Biochemist: The target is a DUF7739 domain-containing protein from Streptomyces, with this sequence: MSSWSISHGTSEGGRLHCAYGSTAVLARHLAHVLSAADWRSIKWVFDRPRGAPFAVADTAASRIADVLYRACGHELMPEVWAVMAYDLAVTADRAAGSREPWTWT

The starting minibinder is: MSELGKLAEKFAKELLPELLKRPFSASEIARIIADHVEEPIKERGIGKYNGALLIPRILPIVFKTLKEAR

The predicted pose of the binder on its target:
């Protein structure tokens, strides 16, 4: 088991697969481009133990998506990591819009 | 790649008048962009996966331009 499987809207929607190493690198870029307050608000998601499933309430997922979209559009975010941040933001956003938990398994 | 960059600049320019009407959240901007490019992506045969590559190129252009306009 080397990746997170992240919910993409409804439970029957596809999954986004993110290697543990990739999420760790993304977290470092997020910490560099986000304000301290924004990073603090989402850091806990990236601090979760690998392989330990968790869920994020739809309201929290909505706030996290907004932060990730801000990071995605940051001038200093490298393109590869902007694409990953965008993909991740979309999954959180769709979970929130569906009033479903945003799950990482 | 340079094709996606040129296209991103075009879409950002098209969206600016709407995005300047009021303050939008980052999530609102992302949704407005996605809605705007949905049909052009289909018409050009770019495919839905390339939409995920296009929108992250549009967002920084939009954010920079909105920041400069204020």
């Amino acid at each position: 088991m080397s990746s997170w499987s992240i919910s993409h809207g409804t439970s029957e929607g596809g999954r986004l697969h993110c290697a543990y190493g990739s999420t760790a690198v993304l977290a470092r870029h997020l910490a560099h481009v986000l304000s301290a307050a924004d990073w603090r608000s989402i850091k806990w998601v990236f601090d979760r133990p690998r392989g330990a499933p968790f869920a994020v309430a739809d309201t929290a997922a909505s706030r996290i998506a907004d932060v990730l979209y801000r990071a995605c559009g940051h001038e200093l975010m490298p393109e590869v990591w902007a694409v990953m941040a965008y993909d991740l933001a979309v999954t959180a956003d769709r979970a929130a819009g569906s009033r479903e938990p945003w799950t990482w398994t | 790649m340079s094709e996606l960059g040129k296209l991103a600049e075009k879409f950002a320019k098209e969206l600016l008048p709407e995005l300047l009407k009021r303050p939008f959240s980052a999530s609102e901007i992302a949704r407005i962009i996605a809605d705007h490019v949905e049909e052009p992506i289909k018409e050009r045969g770019i495919g839905k996966y390339n939409g995920a590559l296009l929108i992250p190129r549009i967002l920084p252009i939009v954010f920079k331009t909105l920041k400069e306009a204020r």

Structural biologist: Both the structures and the effects of each substitution are computed predictions rather than measurements.

Biochemist: The first mutant makes R31Y and A52Q in the binder. What do those residues touch, and what happens?

Structural biologist: R31, in helix 2, forms a salt bridge with target D93, while A52, in helix 3, only grazes target V83, Y86 and D87. The modelled interface deteriorates sharply. Y31 lies against D93 and hydrogen-bonds to it, and Q52 finds no lasting partner. Losing the charge pair may matter, but either substitution could be responsible.

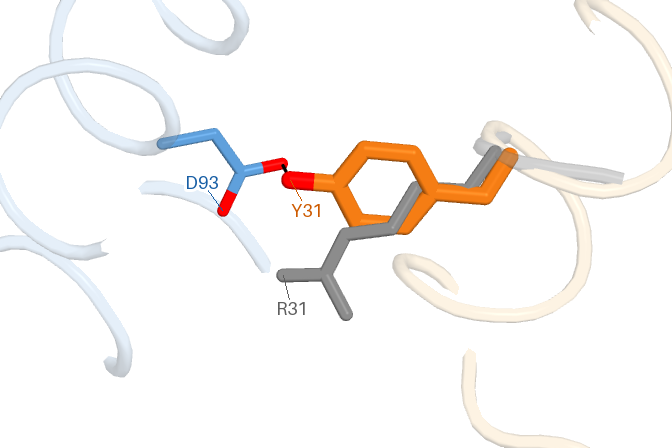
R31Y beside target D93, with the old side chain in gray, the new one in orange and the target in blue. Throughout, dashed lines are the polar contacts of just the one model drawn; the text goes by what most predictions agree on, which may be fewer bonds.

Biochemist: What about Y49F in the binder's helix 3?

Structural biologist: Y49 has no stable contact with the target, and predicted affinity is essentially unchanged. F49 makes none either, so the hydroxyl seems to matter little here. The starting sequence remains the best design so far.

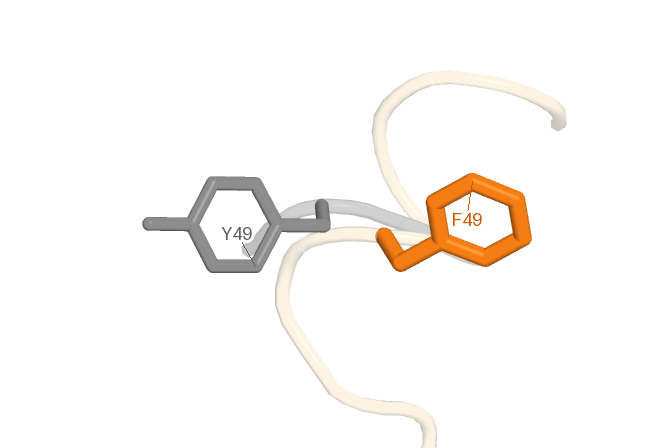
Y49F, with no target residue near enough to be drawn.

Biochemist: And A30M, in helix 2?

Structural biologist: A30 rests against target Y69. Methionine is expected to reduce affinity greatly, and the binder can no longer be placed reliably on the target. The likely reason is that the helix approaches too closely to leave room for a long side chain.

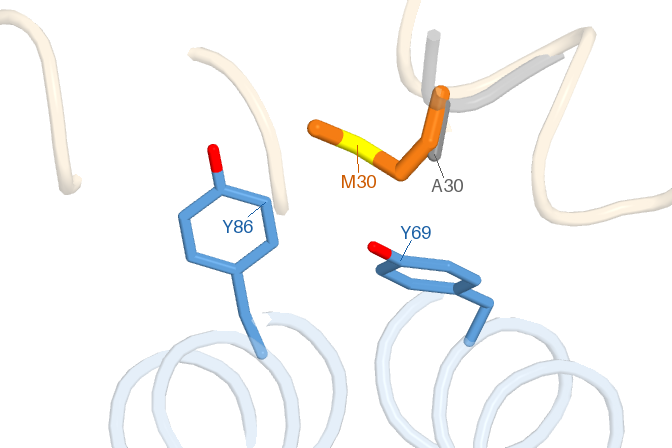
A30M with target Y69 and Y86.

Biochemist: How does helix 3 take L59F together with K64E?

Structural biologist: L59 sits against target C72, and K64 just brushes target E75. The modelled interface deteriorates badly, leaving the binding position uncertain. Phenylalanine might crowd C72, or glutamate might repel E75, but this mutant cannot separate the two.

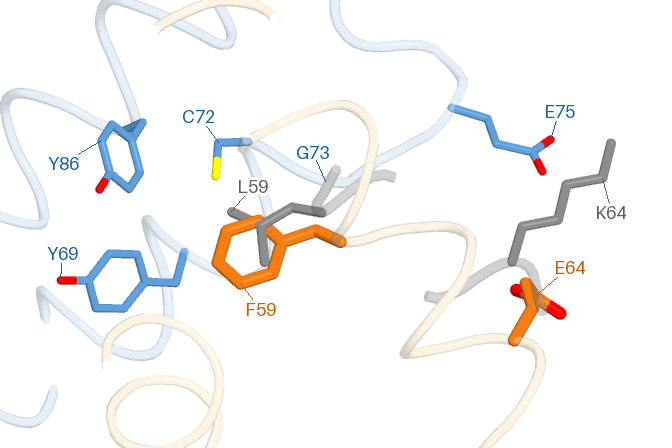
L59F and K64E with target Y69, C72, G73, E75 and Y86.

Biochemist: What does R31S do by itself?

Structural biologist: It replaces the arginine paired with target D93, and is expected to reduce affinity substantially. S31 holds no steady contact, and binder A26 also loses its packing against target R70. That suggests the salt bridge helps seat helix 2, at least in the starting design.

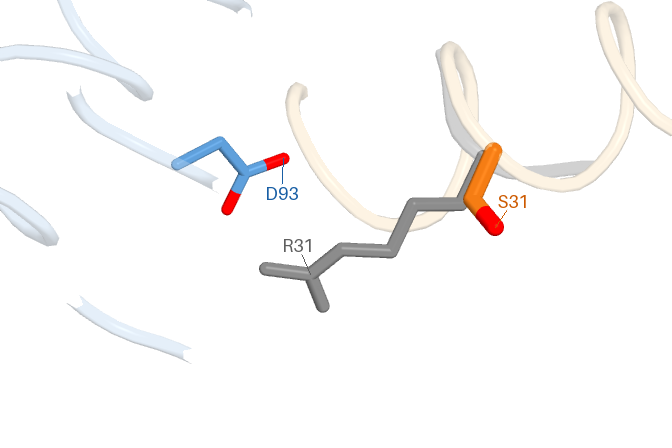
R31S with target D93.

Biochemist: Suppose A30M comes with A52Y?

Structural biologist: A30 touches target Y69, while A52 skims target V83, Y86 and D87. The modelled interface deteriorates severely, and no dependable arrangement of the complex emerges. A30M alone is enough to do that, so all we learn about Y52 is that it offers no rescue.

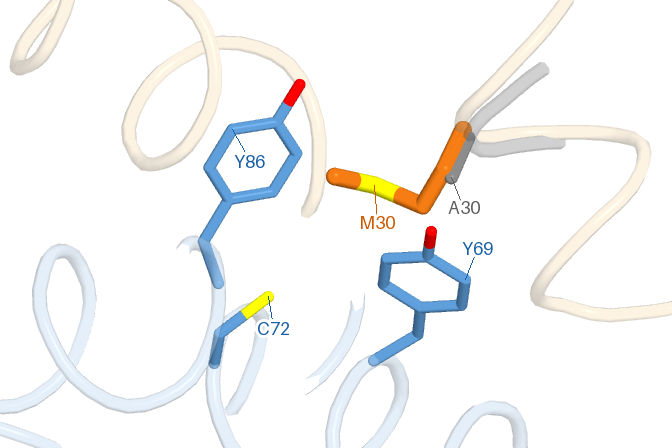
A30M with target Y69, C72 and Y86.

Biochemist: What happens with A26R and A52I?

Structural biologist: A26, in helix 2, nestles against target Y69 and R70, and its backbone hydrogen-bonds to target D66; A52 is at the fringe of the interface. The pair is expected to reduce affinity sharply. The pose is too uncertain to assign new contacts, though arginine may be too large for the space at 26.

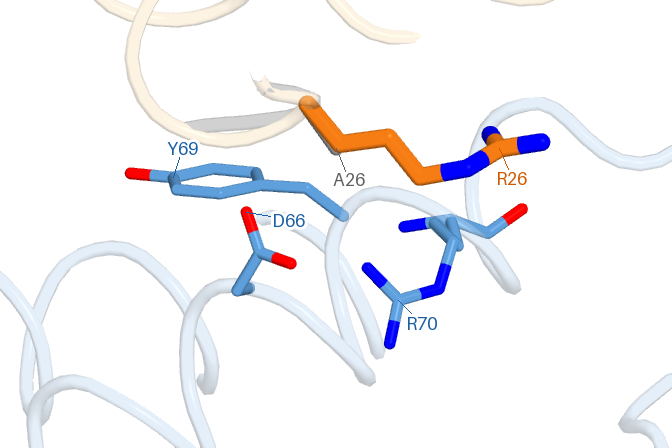
A26R with target D66, Y69 and R70, the mutant laid onto the earlier design's pose.

Biochemist: And S27R with F63Y?

Structural biologist: S27, in helix 2, hydrogen-bonds to target D66 and touches Y69. F63, in helix 3, lies on target R70 and G73. The modelled interface deteriorates, though less drastically. R27 reaches target S62 and A65 and forms a salt bridge with D93, and Y63 hydrogen-bonds to the backbone of target Y69. Binder L59, however, loses its packing on target C72, so the new polar contacts may come at the cost of fit.

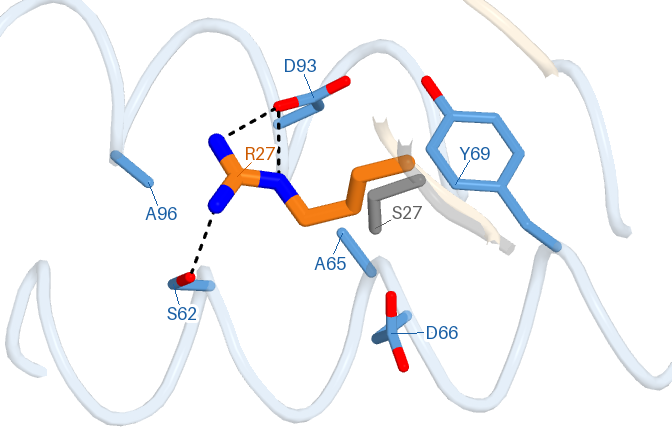
S27R with target S62, A65, D66, Y69 and D93.

Biochemist: How about S25T with F63L?

Structural biologist: S25, in a binder loop, grazes target D66, and F63 covers target R70 and G73. This is expected to reduce affinity greatly. T25 remains marginal, while L63 keeps only G73. Binder L59 gains target Y69 and binder K64 pairs with target E75, without making up the loss. The missing aromatic ring is a plausible cause, although it isn't isolated.

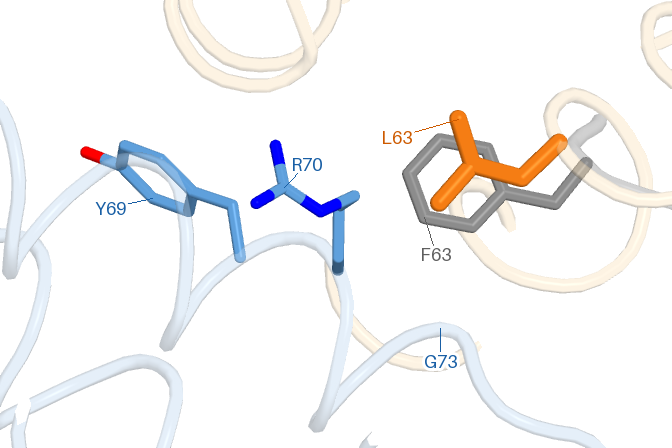
F63L with target Y69, R70 and G73.

Biochemist: What do K6R and P60K do to the starting design?

Structural biologist: K6, in helix 1, has no regular target partner, and P60, in helix 3, sits on target G73. The modelled interface improves, making this the best design so far, and both substitutions carry forward. R6 stays uninvolved, while K60 lies along target G73 and H74 and hydrogen-bonds to the backbone of M77 in a target loop. Binder L53 shifts from target V83 to E79, P56 gains target A82, and L59 loses its packing on target C72. Position 60 is the likelier contributor, through longer reach or the removal of a proline from the helix.

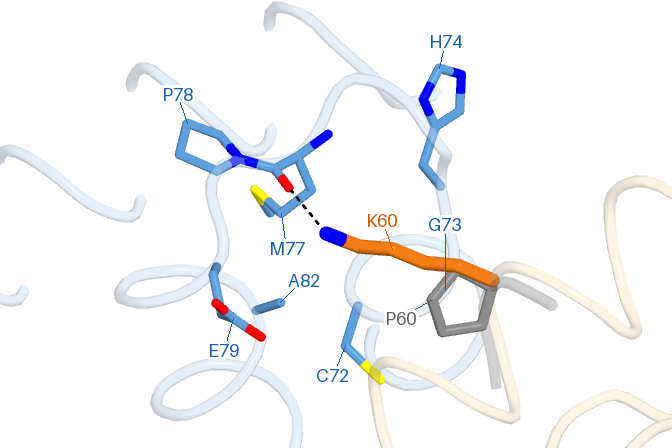
P60K with target residues including G73, H74 and M77.

Biochemist: From there, what about I55L and L59Q?

Structural biologist: In helix 3, I55 leans on target Y86, and L59 now only skims target C72, G73 and Y86. The modelled interface deteriorates markedly. L55 still meets Y86 and Q59 touches the target lightly; binder K60 gains packing on target M77, but P56 loses target A82. These small shifts hardly explain the result, though a polar amide may suit this largely nonpolar patch poorly.

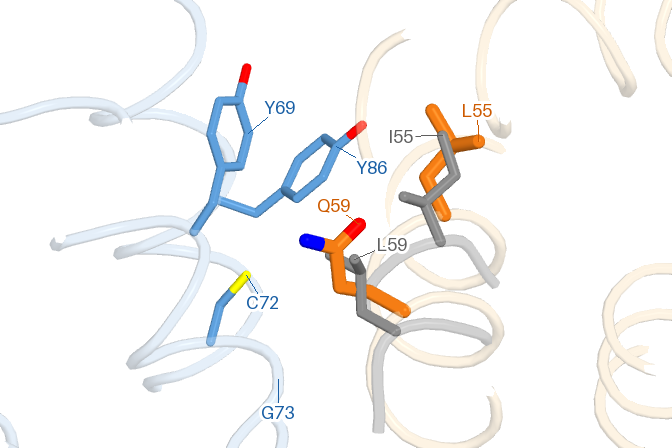
L59Q and I55L with target Y69, C72, G73 and Y86.

Biochemist: And S27V with A30I?

Structural biologist: S27 hydrogen-bonds to target D66, and both residues touch target Y69. The mutant is expected to reduce affinity by a wide margin. V27 keeps the backbone hydrogen bond but lacks the side-chain one, and I30 reaches target Y86 as well as Y69. Binder L59 gains target G73, but A26 loses its packing on target Y69 and R70, and F63 loses Y69. The branched side chains probably wedge helix 2 away.

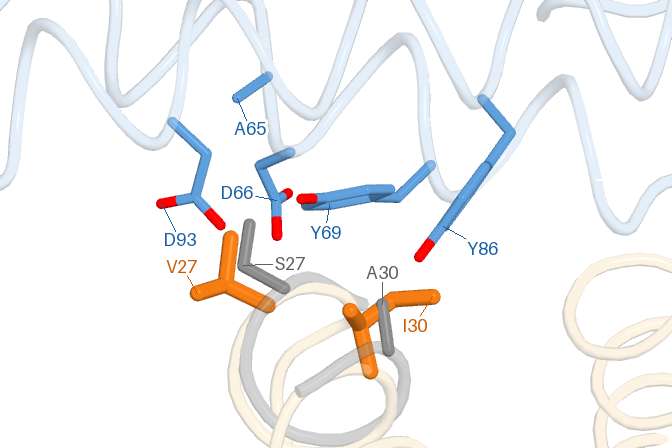
S27V and A30I with target A65, D66, Y69, Y86 and D93.

Biochemist: What does P56V do alone?

Structural biologist: P56, in helix 3, sits among target A82, V83 and Y86. Valine is expected to enhance affinity, and it joins the best design so far. It keeps those partners, while binder Y49 and L53 now meet target V83 and binder A52 settles on target Y86. Proline lacks the backbone NH needed for helical hydrogen bonding, so replacing it may let the helix lie better against the target.

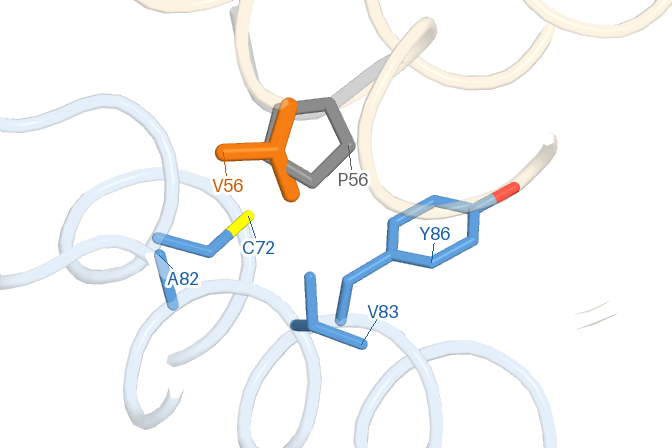
P56V with target C72, A82, V83 and Y86.

Biochemist: How do Y49W and A52S fare on that background?

Structural biologist: Y49 touches target V83 and A52 touches target Y86. The modelled interface holds about level, so neither substitution is kept. W49 and S52 retain those partners, S52 hydrogen-bonds to target D87, and binder K48 forms a salt bridge with it too. Such polar contacts may do little more than replace interactions with water.

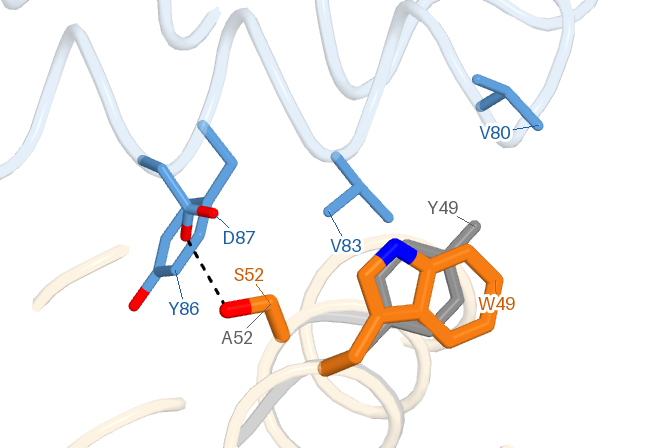
A52S and Y49W with target V80, V83, Y86 and D87.

Biochemist: What about V56A?

Structural biologist: V56 contacts target A82, V83 and Y86. Predicted affinity hardly moves, and valine stays. A56 only brushes target C72 and A82, and other contacts shuffle: binder L59 regains target C72, for instance, while R57 loses its packing on target E79. Since alanine serves about as well, the earlier gain probably owes more to removing proline than to valine's bulk.

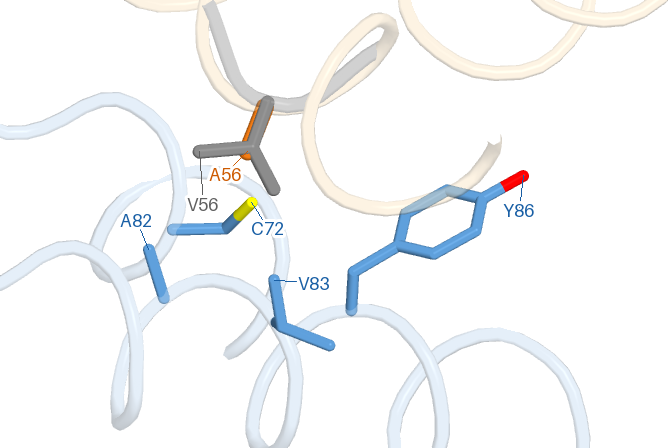
V56A with target C72, A82, V83 and Y86.

Biochemist: And R31A with A52G?

Structural biologist: R31 still pairs with target D93, and A52 rests on target Y86. Affinity is expected to stay about the same, so the best design so far stands. A31 has no lasting contact, and G52 merely grazes target V83 and Y86. The contacts don't explain the contrast with R31S. Perhaps the altered helix 3 makes the salt bridge dispensable, or alanine supports helix 2 better than serine does.

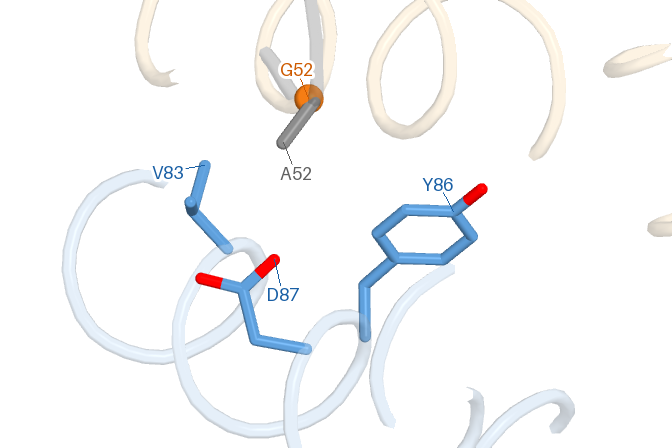
A52G with target V83, Y86 and D87.

Biochemist: What happens with S27Q and K60E?

Structural biologist: S27 hydrogen-bonds to target D66, while K60 lies on target G73 and bonds to the backbone of H74 and M77. The modelled interface deteriorates steeply. Neither new residue keeps a stable contact, and binder A26, V56 and R57 each lose some packing. Glutamate cannot donate hydrogen bonds to backbone carbonyls and may be repelled by target E75 and E79, while glutamine may fit poorly at 27.

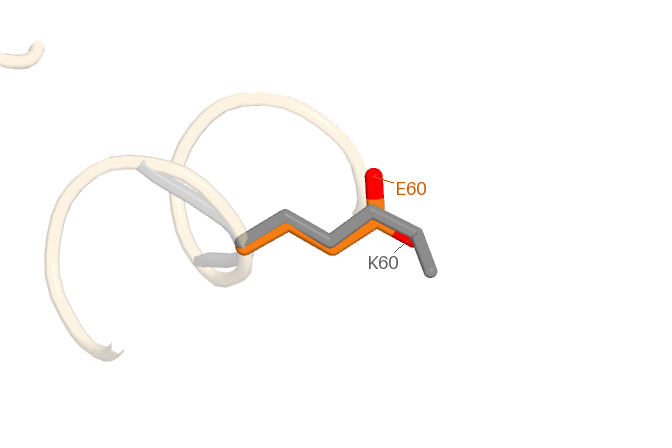
K60E, with the old binder laid onto the new pose and no target residue near enough to be drawn.

Biochemist: And S27A with K60L?

Structural biologist: Again the serine starts out bonded to target D66 and the lysine to the target loop. The modelled interface neither improves nor deteriorates appreciably, and the substitutions are not kept. A27 retains the backbone bond to D66 and touches target Y69, and L60 lies on target G73 and E75, though binder V56 and R57 lose some packing. The side-chain hydrogen bonds thus look dispensable; small size at 27 and a fairly long, nonacidic residue at 60 may count for more.

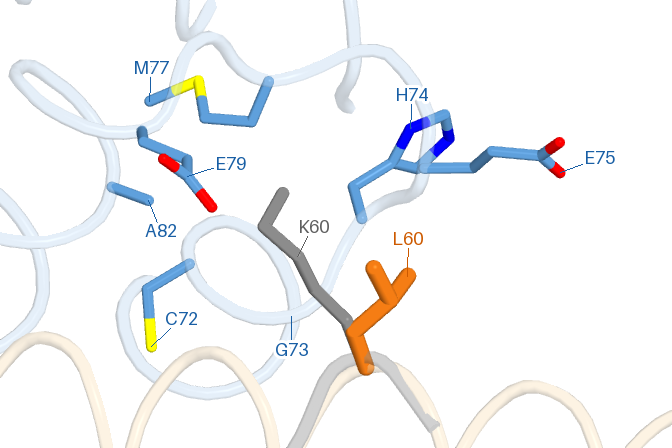
K60L with target residues including G73, H74, E75 and M77.

Biochemist: Which design is best overall?

Structural biologist: The one carrying K6R, P56V and P60K. Its interface is confidently predicted, and together the substitutions are expected to enhance affinity greatly over the start. Its sequence is: MSELGRLAEKFAKELLPELLKRPFSASEIARIIADHVEEPIKERGIGKYNGALLIVRILKIVFKTLKEAR

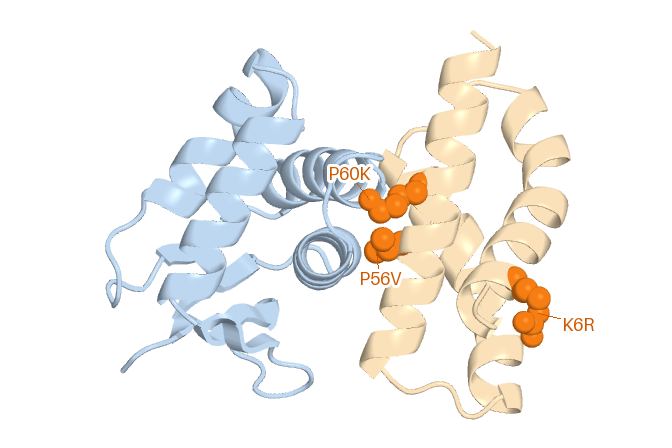
The whole final complex, with the target pale blue, the binder pale orange and the side chains that differ from the start as orange spheres.

Biochemist: So what does this target want from a binder?

Structural biologist: The predictions favor two helices lying close against it. In binder helix 2, they favor small residues against target D66, Y69 and R70: alanine at 26 and 30, and serine or alanine at 27. R31 pairs with target D93, although alanine is tolerated there in the improved design.

In binder helix 3, they favor valine or alanine over proline at 56, facing target A82, V83 and Y86, and lysine or leucine at 60, by target G73. Around these, binder Y49, A52, L53 and I55 cover target V83 and Y86, R57 pairs with target E79, and the ring of F63 lies on target Y69, R70 and G73.

The predictions argue against bulk at 30 and, in the starting design, serine at 31. Less certainly, because the substitutions come in pairs, they also disfavor larger residues at 26 and 27, glutamate at 60, and replacing L59 or F63.